Side-chain changes in a minibinder against a Streptomyces cupin protein

A tryptophan on a β-strand, with tyrosines and phenylalanines nearby, marked the binding site on the Cupin 2 conserved barrel domain-containing protein of Streptomyces mangrovisoli. Every structure and outcome described here was computed, and none was measured.

The target sequence was: MPKVSKLTASRVQQFGPVTDRREDMDGYTVEFVSFAADADLDGPLQALPGGQCPCPHWGYVFAGHVRFVFDDHEEVYETGDAFYTPPGHRPYVDAGTELLQFSPTEQLAELEQAIAKWMSQQQDG

The 75-residue starting binder, the initial running best, was: GKSLYSFVEDGTFYLELRDENGNILEKFENDKDKADKPSKKDIESFKKIMKYAEKAKLLRPNSKGSVTFDLSDYQ

Predicted complex (target, then binder):
Amino acid sequence: MPKVSKLTASRVQQFGPVTDRREDMDGYTVEFVSFAADADLDGPLQALPGGQCPCPHWGYVFAGHVRFVFDDHEEVYETGDAFYTPPGHRPYVDAGTELLQFSPTEQLAELEQAIAKWMSQQQDG
Amino acid sequence: GKSLYSFVEDGTFYLELRDENGNILEKFENDKDKADKPSKKDIESFKKIMKYAEKAKLLRPNSKGSVTFDLSDYQ
Repeated sequence: MPKVSKLTASRVQQFGPVTDRREDMDGYTVEFVSFAADADLDGPLQALPGGQCPCPHWGYVFAGHVRFVFDDHEEVYETGDAFYTPPGHRPYVDAGTELLQFSPTEQLAELEQAIAKWMSQQQDG
Repeated sequence: GKSLYSFVEDGTFYLELRDENGNILEKFENDKDKADKPSKKDIESFKKIMKYAEKAKLLRPNSKGSVTFDLSDYQ
């Protein structure tokens, strides 16, 4: 049985104030995400249909506060909450938040490509 | 005591709550191709298992978290 942890995840990435520690597990990706400051994905998501994240998440909030905004409602999760979020959201996350997420790898890669493209464009601007 | 196992097999994500003898007490699974529209029962099962893990102190802030929720790195 594979074991993945915050300290043993095979890939660690930084996107501004966001640290993402992850492991790909044969079609699903587990992520431990730490937010050193308030963060959102509004910039990167402009490149995706509807300006929304295409990736569903099965998640848990170790600490902090996350808001998922949909076309017609929003969902708020805090320390100790388990959650499922369908595709079609925009996340807004408070500084100090620590998340666990399990996500289908293919849809997560679509989001990651949008983030990487956005970050490269910020270097040029 | 009880343990939480998380693993992926052939594109399906599993959570299993097991007793001390390894018997499965609660089970959740979701295939990667069905994650966009899970059943309400699947969402409820996931939340139930995670809430139990929280109450059993298997989930903590800055938890290392693992596929098996190895707590060796958490206080």

That tryptophan, target Trp58, was surrounded by binder Phe13, Phe28, Asn30, Pro38, Ile43 and Phe46. All changes below were made in the binder.

1. The first candidate was Val8Lys/Thr68Phe/Asp73Glu. Val8, in the first strand, had rested against target Met25, Asp26 and Tyr28, while Thr68 and Asp73 had no steady partners. The prediction called for a steep fall in binding. Lys8 only grazed target Asp26, Phe68 reached target Val4, and the binder shifted, losing hydrogen bonds to target Asp26 and Tyr28. Placing a charge in a largely nonpolar contact was a plausible cause, although no change was tested alone.

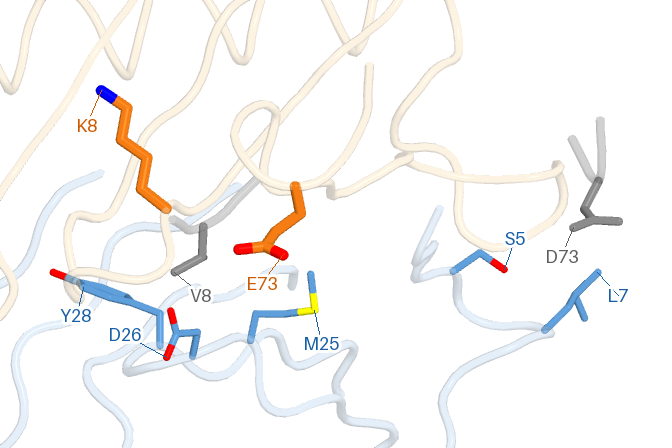
Val8Lys and Asp73Glu with target Met25, Asp26 and Tyr28, showing old side chains in gray, new ones in orange and target residues in blue. In every panel, a dashed line is a polar contact in that particular model; the text goes by what most predictions agree on, which may be fewer bonds.

2. Lys64Met altered a loop residue that had brushed target Ser5, Lys6 and Leu7. Under this change, predicted affinity held steady. The methionine found no lasting partner, suggesting that this peripheral position contributed little.

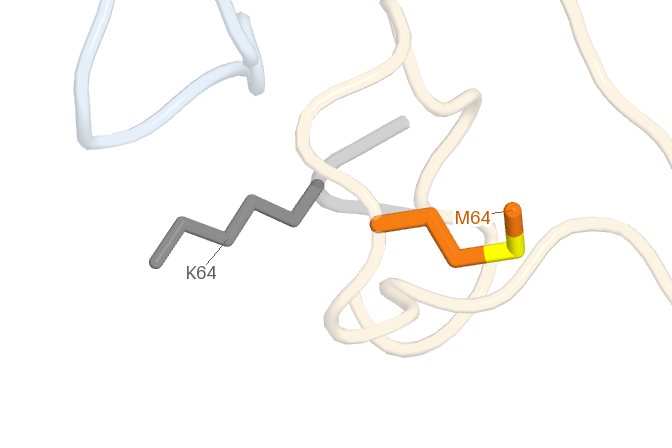
Lys64Met, with no target residue near enough to draw.

3. In Lys37Asn/Pro61Glu/Val67Ala, Lys37 had only skimmed target Tyr84, Val67 had skimmed target Met25, and Pro61 had made no steady contact. This candidate was modelled as a stronger binder and became the running best. The new side chains hardly engaged the target, but the pose moved: binder Leu15 met target Phe102, Phe46 met target Ala82, and Asp36 hydrogen-bonded to target Gln107. The hydrogen bonds lost in the first candidate disappeared here too, so they seemed dispensable. Removing proline, which lacks a backbone NH, may have regularized the fourth strand, but credit could not be apportioned.

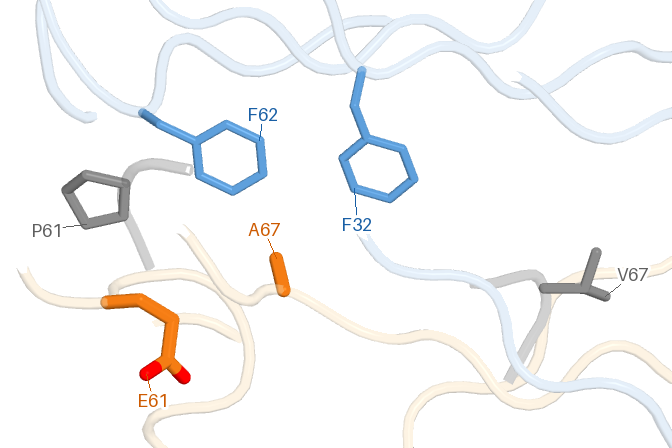
Val67Ala and Pro61Glu with target Phe32 and Phe62, the old binder overlaid on the new pose.

4. Ser6Ala removed the hydroxyl from a first-strand residue lying against target Phe102. The result was a binder likely looser than the running best. Alanine kept the contact, but the pose shifted, parting binder Leu15 from that ring and bringing Ala53 to target Tyr60. The hydroxyl had no hydrogen bond to the target, and the contacts did not clearly explain its value.

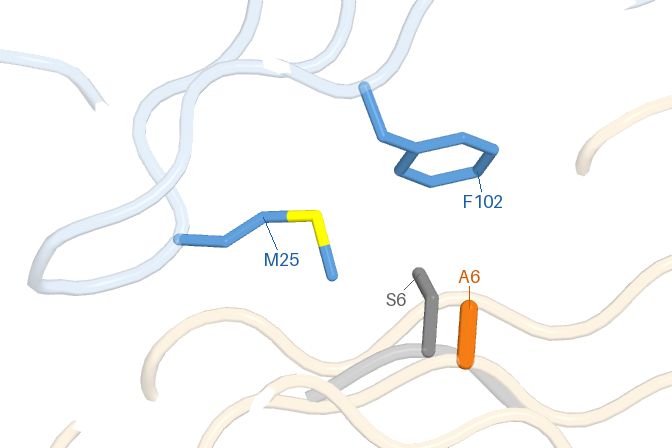
Ser6Ala with target Met25 and Phe102.

5. Arg60Val replaced a fourth-strand arginine that had made glancing contact with target Phe62. Predicted affinity was classed as improved, and the change was carried forward. Valine settled against target Glu23, Met25 and Val30, and in the adjusted pose binder Leu58 reached target Phe102 while Ala53 and Glu54 reached target Tyr60. A compact, β-branched side chain probably suited both its own strand and this mostly nonpolar patch better than a long, charged one.

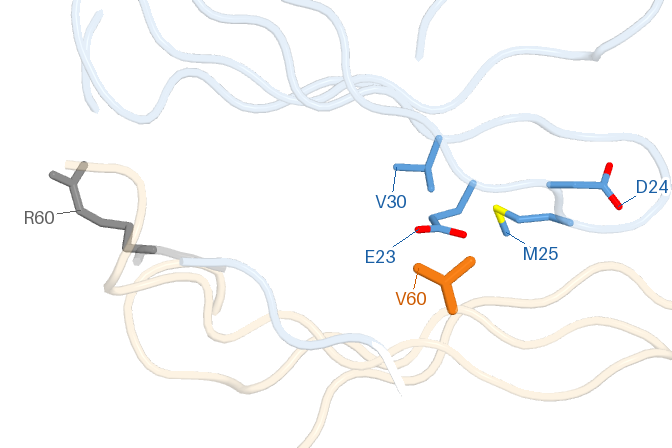
Arg60Val with target Glu23, Asp24, Met25 and Val30, the old binder overlaid on the new pose.

6. Asp36Tyr/Lys57Arg/Leu71Arg came next. Asp36 had touched target Pro87 and hydrogen-bonded to target Gln107 and, through its backbone, Tyr84. Leu71 had lain against target Phe32 and Phe62, and Lys57 had no steady partner. Together the changes compromised computed affinity. Tyr36 kept the Gln107 bond but lost the one to Tyr84, while Arg71 stayed by the phenylalanines and formed a salt bridge with target Glu98. That ion pair may not have repaid the cost of holding a charge against nonpolar surface, though the changes were not separated.

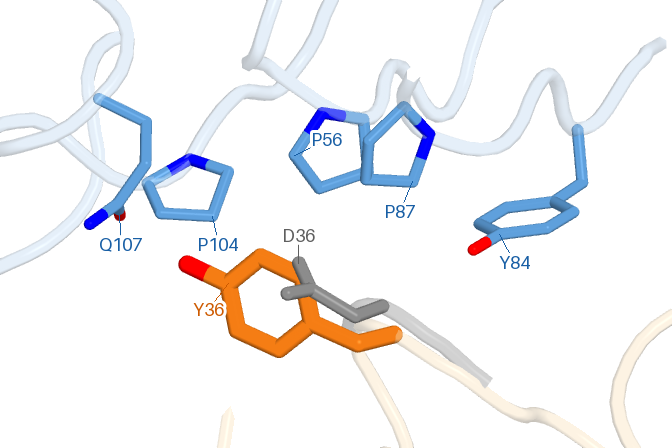
Asp36Tyr with target Pro56, Tyr84, Pro87, Pro104 and Gln107.

7. Ala53Gly deleted a methyl group in the binder's helix that had touched target Tyr60. The call was for lower predicted binding. Glycine made no steady contact, and despite gains elsewhere, binder Leu15, Phe46 and Val60 each lost a nonpolar partner. Since glycine favors helices much less than alanine, a less stable helix may have contributed.

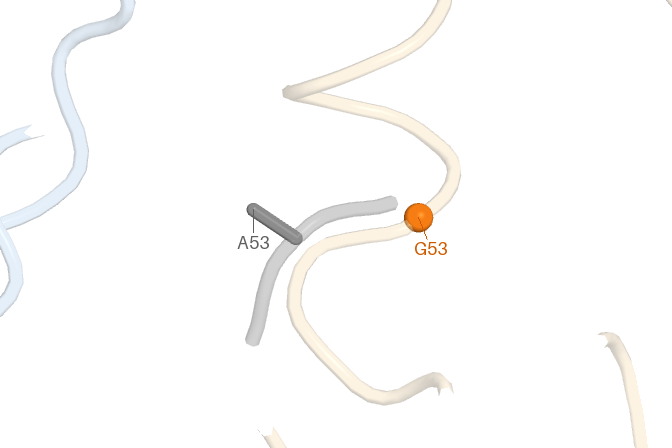
Ala53Gly, with no target residue within drawing range.

8. Asp36Ser changed only the loop residue that had engaged target Tyr84, Pro87 and Gln107. With serine there, expected affinity stayed level, and the running best was retained. Serine reproduced all these interactions, so the negative charge appeared unnecessary. Binder Ala53 left target Tyr60 without evident cost, hinting that the glycine result reflected more than that contact.

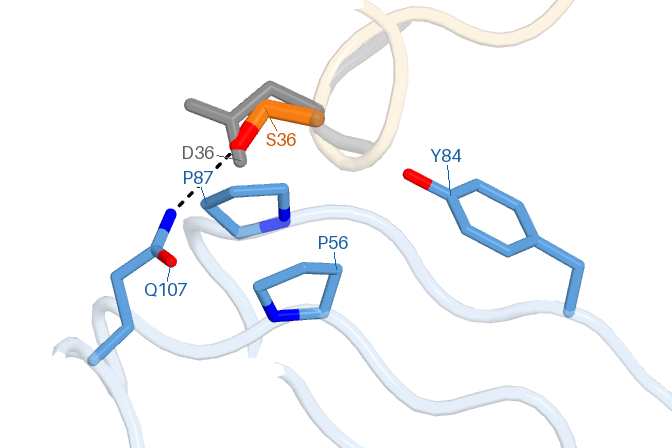
Asp36Ser with target Pro56, Tyr84, Pro87 and Gln107.

9. Ser63Tyr enlarged a loop residue that had hydrogen-bonded to target Asp26 through both backbone and side chain. The candidate was predicted to be about as effective as the running best and was not adopted. Tyrosine preserved the backbone bond and leaned on Asp26, perhaps making up for the lost side-chain bond.

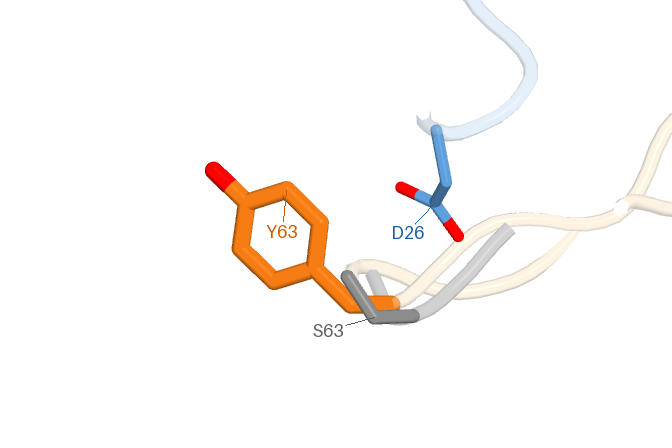
Ser63Tyr with target Asp26.

10. Val8Phe/Ser63Leu/Thr68Glu altered the valine beside target Met25, Asp26 and Tyr28, the serine bonded to Asp26, and a threonine grazing target Val4 and Ser5. This binder was likely far looser than the running best. Phe8 extended to target Val30 and Phe102, Leu63 lost Asp26 altogether, and Glu68 touched target Lys3. Binder Phe13 lost target Met25 and Leu15 lost target Phe102, suggesting that the new ring crowded its neighbors. Both candidates that replaced Val8 also replaced Thr68, however, so blame remained uncertain.

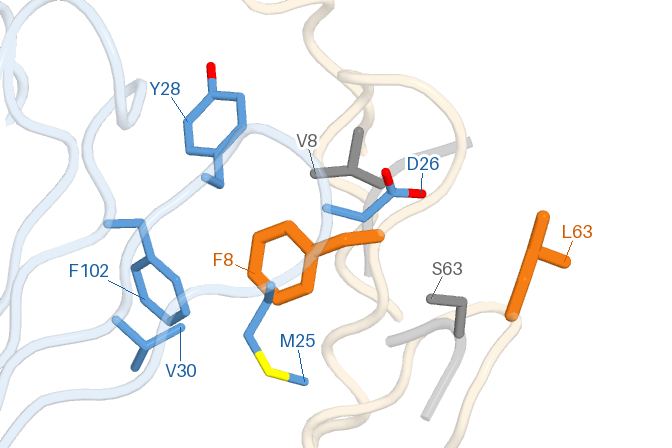
Val8Phe and Ser63Leu with target Met25, Asp26, Tyr28, Val30 and Phe102.

11. Tyr74Asp changed a loop residue near the binder's C-terminus that had covered target Phe32 and Phe62. Computed affinity fell into a weaker class. Aspartate made no steady contact, presumably because a short, charged side chain could not replace a ring against this aromatic patch.

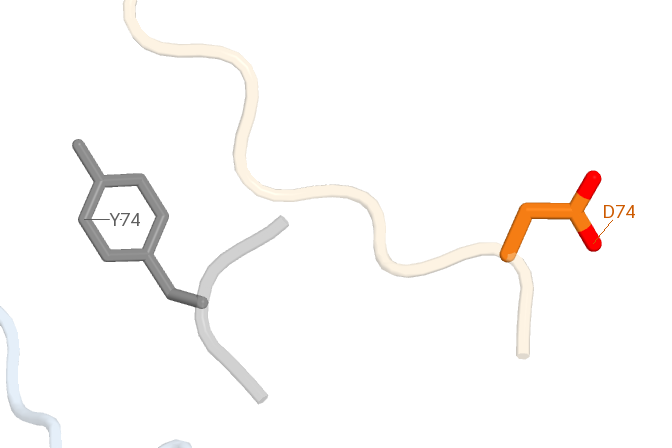
Tyr74Asp, with no target residue close enough to appear.

12. In Phe13Val/Lys57His/Leu58Arg, Phe13 had spanned target Met25, Tyr28, Trp58 and Phe102, Leu58 had bridged target Phe32 and Phe102, and Lys57 had been free of steady contact. The combination severely reduced predicted affinity. Val13 no longer reached Met25 or Trp58, neither His57 nor Arg58 engaged the target, and the pose shifted. Loss of central hydrophobic packing was the probable reason, with the share of each change unknown.

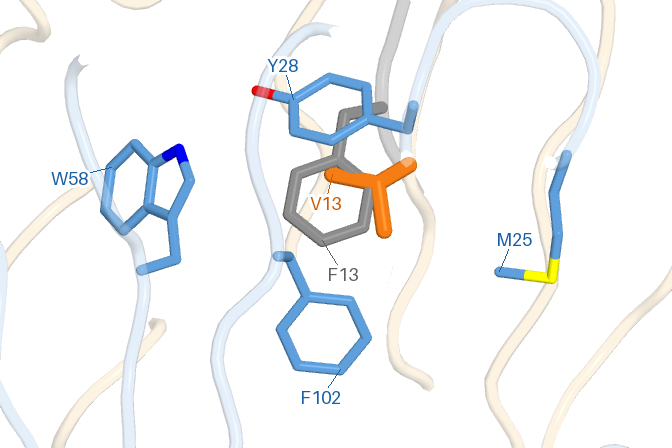
Phe13Val with target Met25, Tyr28, Trp58 and Phe102.

13. Phe46Gln replaced a helix residue seated on target Trp58, Gly59 and Ala82. Binding, by prediction, was down. Glutamine still touched Trp58 and hydrogen-bonded to the backbone of target Gly59 and Phe83, while binder Met50 lost Ala82. Such bonds largely replace bonds to water, and they apparently did not compensate for the missing ring.

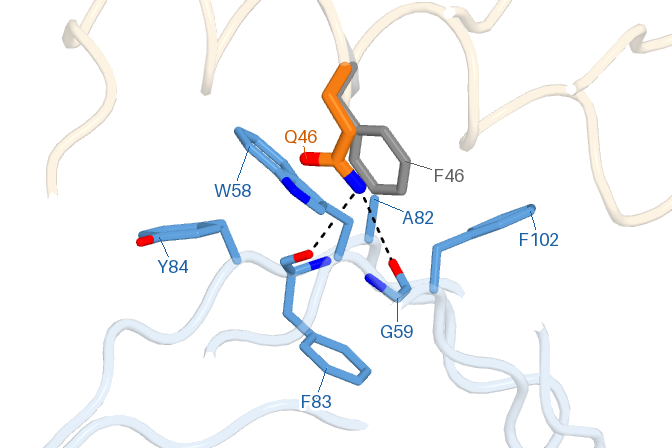
Phe46Gln with target Trp58, Gly59, Ala82, Phe83, Tyr84 and Phe102.

14. Ile43Val shortened a helix residue nestled against target Trp58 and Tyr84. Under this change, modelled affinity was essentially unmoved, and isoleucine stayed in the running best. Valine reached both rings, so the slightly smaller branched side chain seemed sufficient.

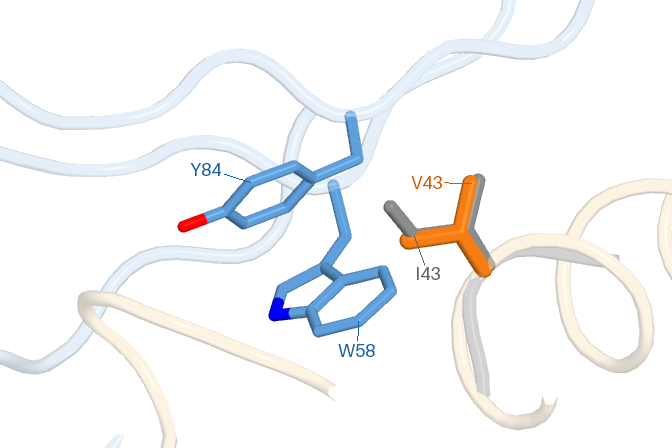
Ile43Val with target Trp58 and Tyr84.

15. Asn30Trp/Glu61Thr/Phe69Trp changed residues that had, respectively, touched target Trp58, brushed target Met25 and rested on target Phe32. The candidate was computed to be a weaker binder. Trp30 stayed on Trp58, Thr61 had no steady partner, and Trp69 spread over a broad patch including target Arg21, Glu23, Val30, Phe32 and Leu100. Meanwhile binder Leu15 lost target Phe102, and Ala35 lost its backbone bond to target Tyr84. The added bulk may have disturbed the fit elsewhere, though neither tryptophan was tested alone.

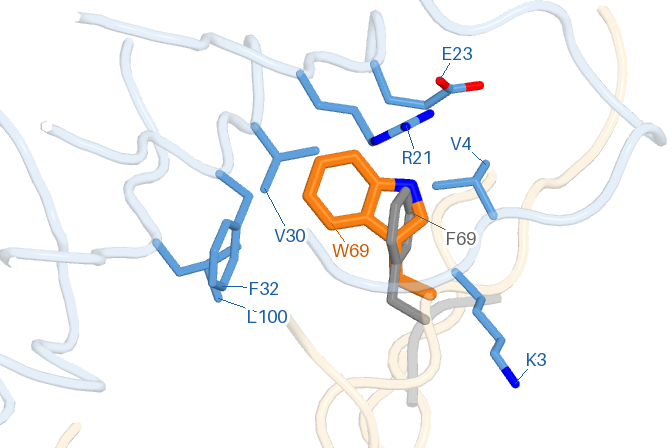
Phe69Trp with target Arg21, Glu23, Val30, Phe32 and Leu100.

16. Asn37Leu altered a loop residue in marginal contact with target Tyr84. The outcome was a binder likely on par with the running best, and it was not kept. Leucine remained equally marginal, so its hydrophobicity probably had little surface to act on.

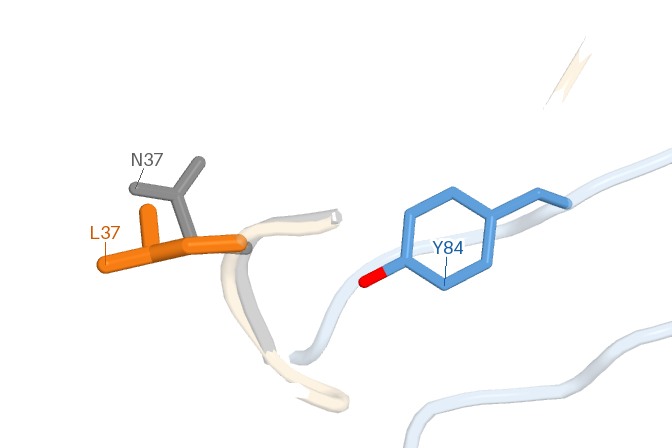
Asn37Leu with target Tyr84.

The best design overall was the fifth candidate, carrying Lys37Asn/Arg60Val/Pro61Glu/Val67Ala. It was predicted to bind better than the starting design, with a confidently modelled interface.

Its sequence was: GKSLYSFVEDGTFYLELRDENGNILEKFENDKDKADNPSKKDIESFKKIMKYAEKAKLLVENSKGSATFDLSDYQ

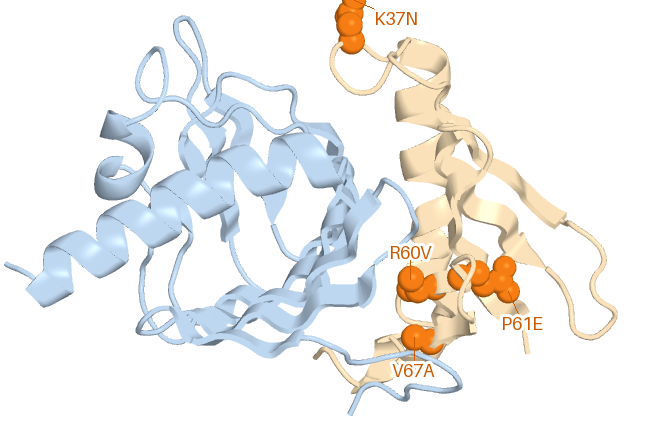
The final complex, with the target in pale blue, the binder in pale orange and side chains differing from the start as orange spheres.

The predictions favored nonpolar cover of the target's aromatic strands. Around target Trp58, this meant a ring at binder position 46, probably another at 13, and isoleucine or valine at 43. Target Phe32 and Phe62 were best served by keeping binder Tyr74 and, less certainly, Leu58, Phe69 and Leu71. Near target Met25, compact valine was favored at binder position 60 and tentatively at 8. Binder Ser6 and Ala53 were each preferred to the smaller residue tried.

At the rim, the predictions accepted aspartate or serine at binder position 36 and serine or tyrosine at 63, all of which preserved backbone hydrogen bonds to the target, while 37 and 64 tolerated substitution. They disfavored polar or charged residues in place of hydrophobic contacts, even where hydrogen bonds or a salt bridge formed, as well as glycine at helix position 53 and, on weaker evidence, larger rings where smaller side chains already fitted.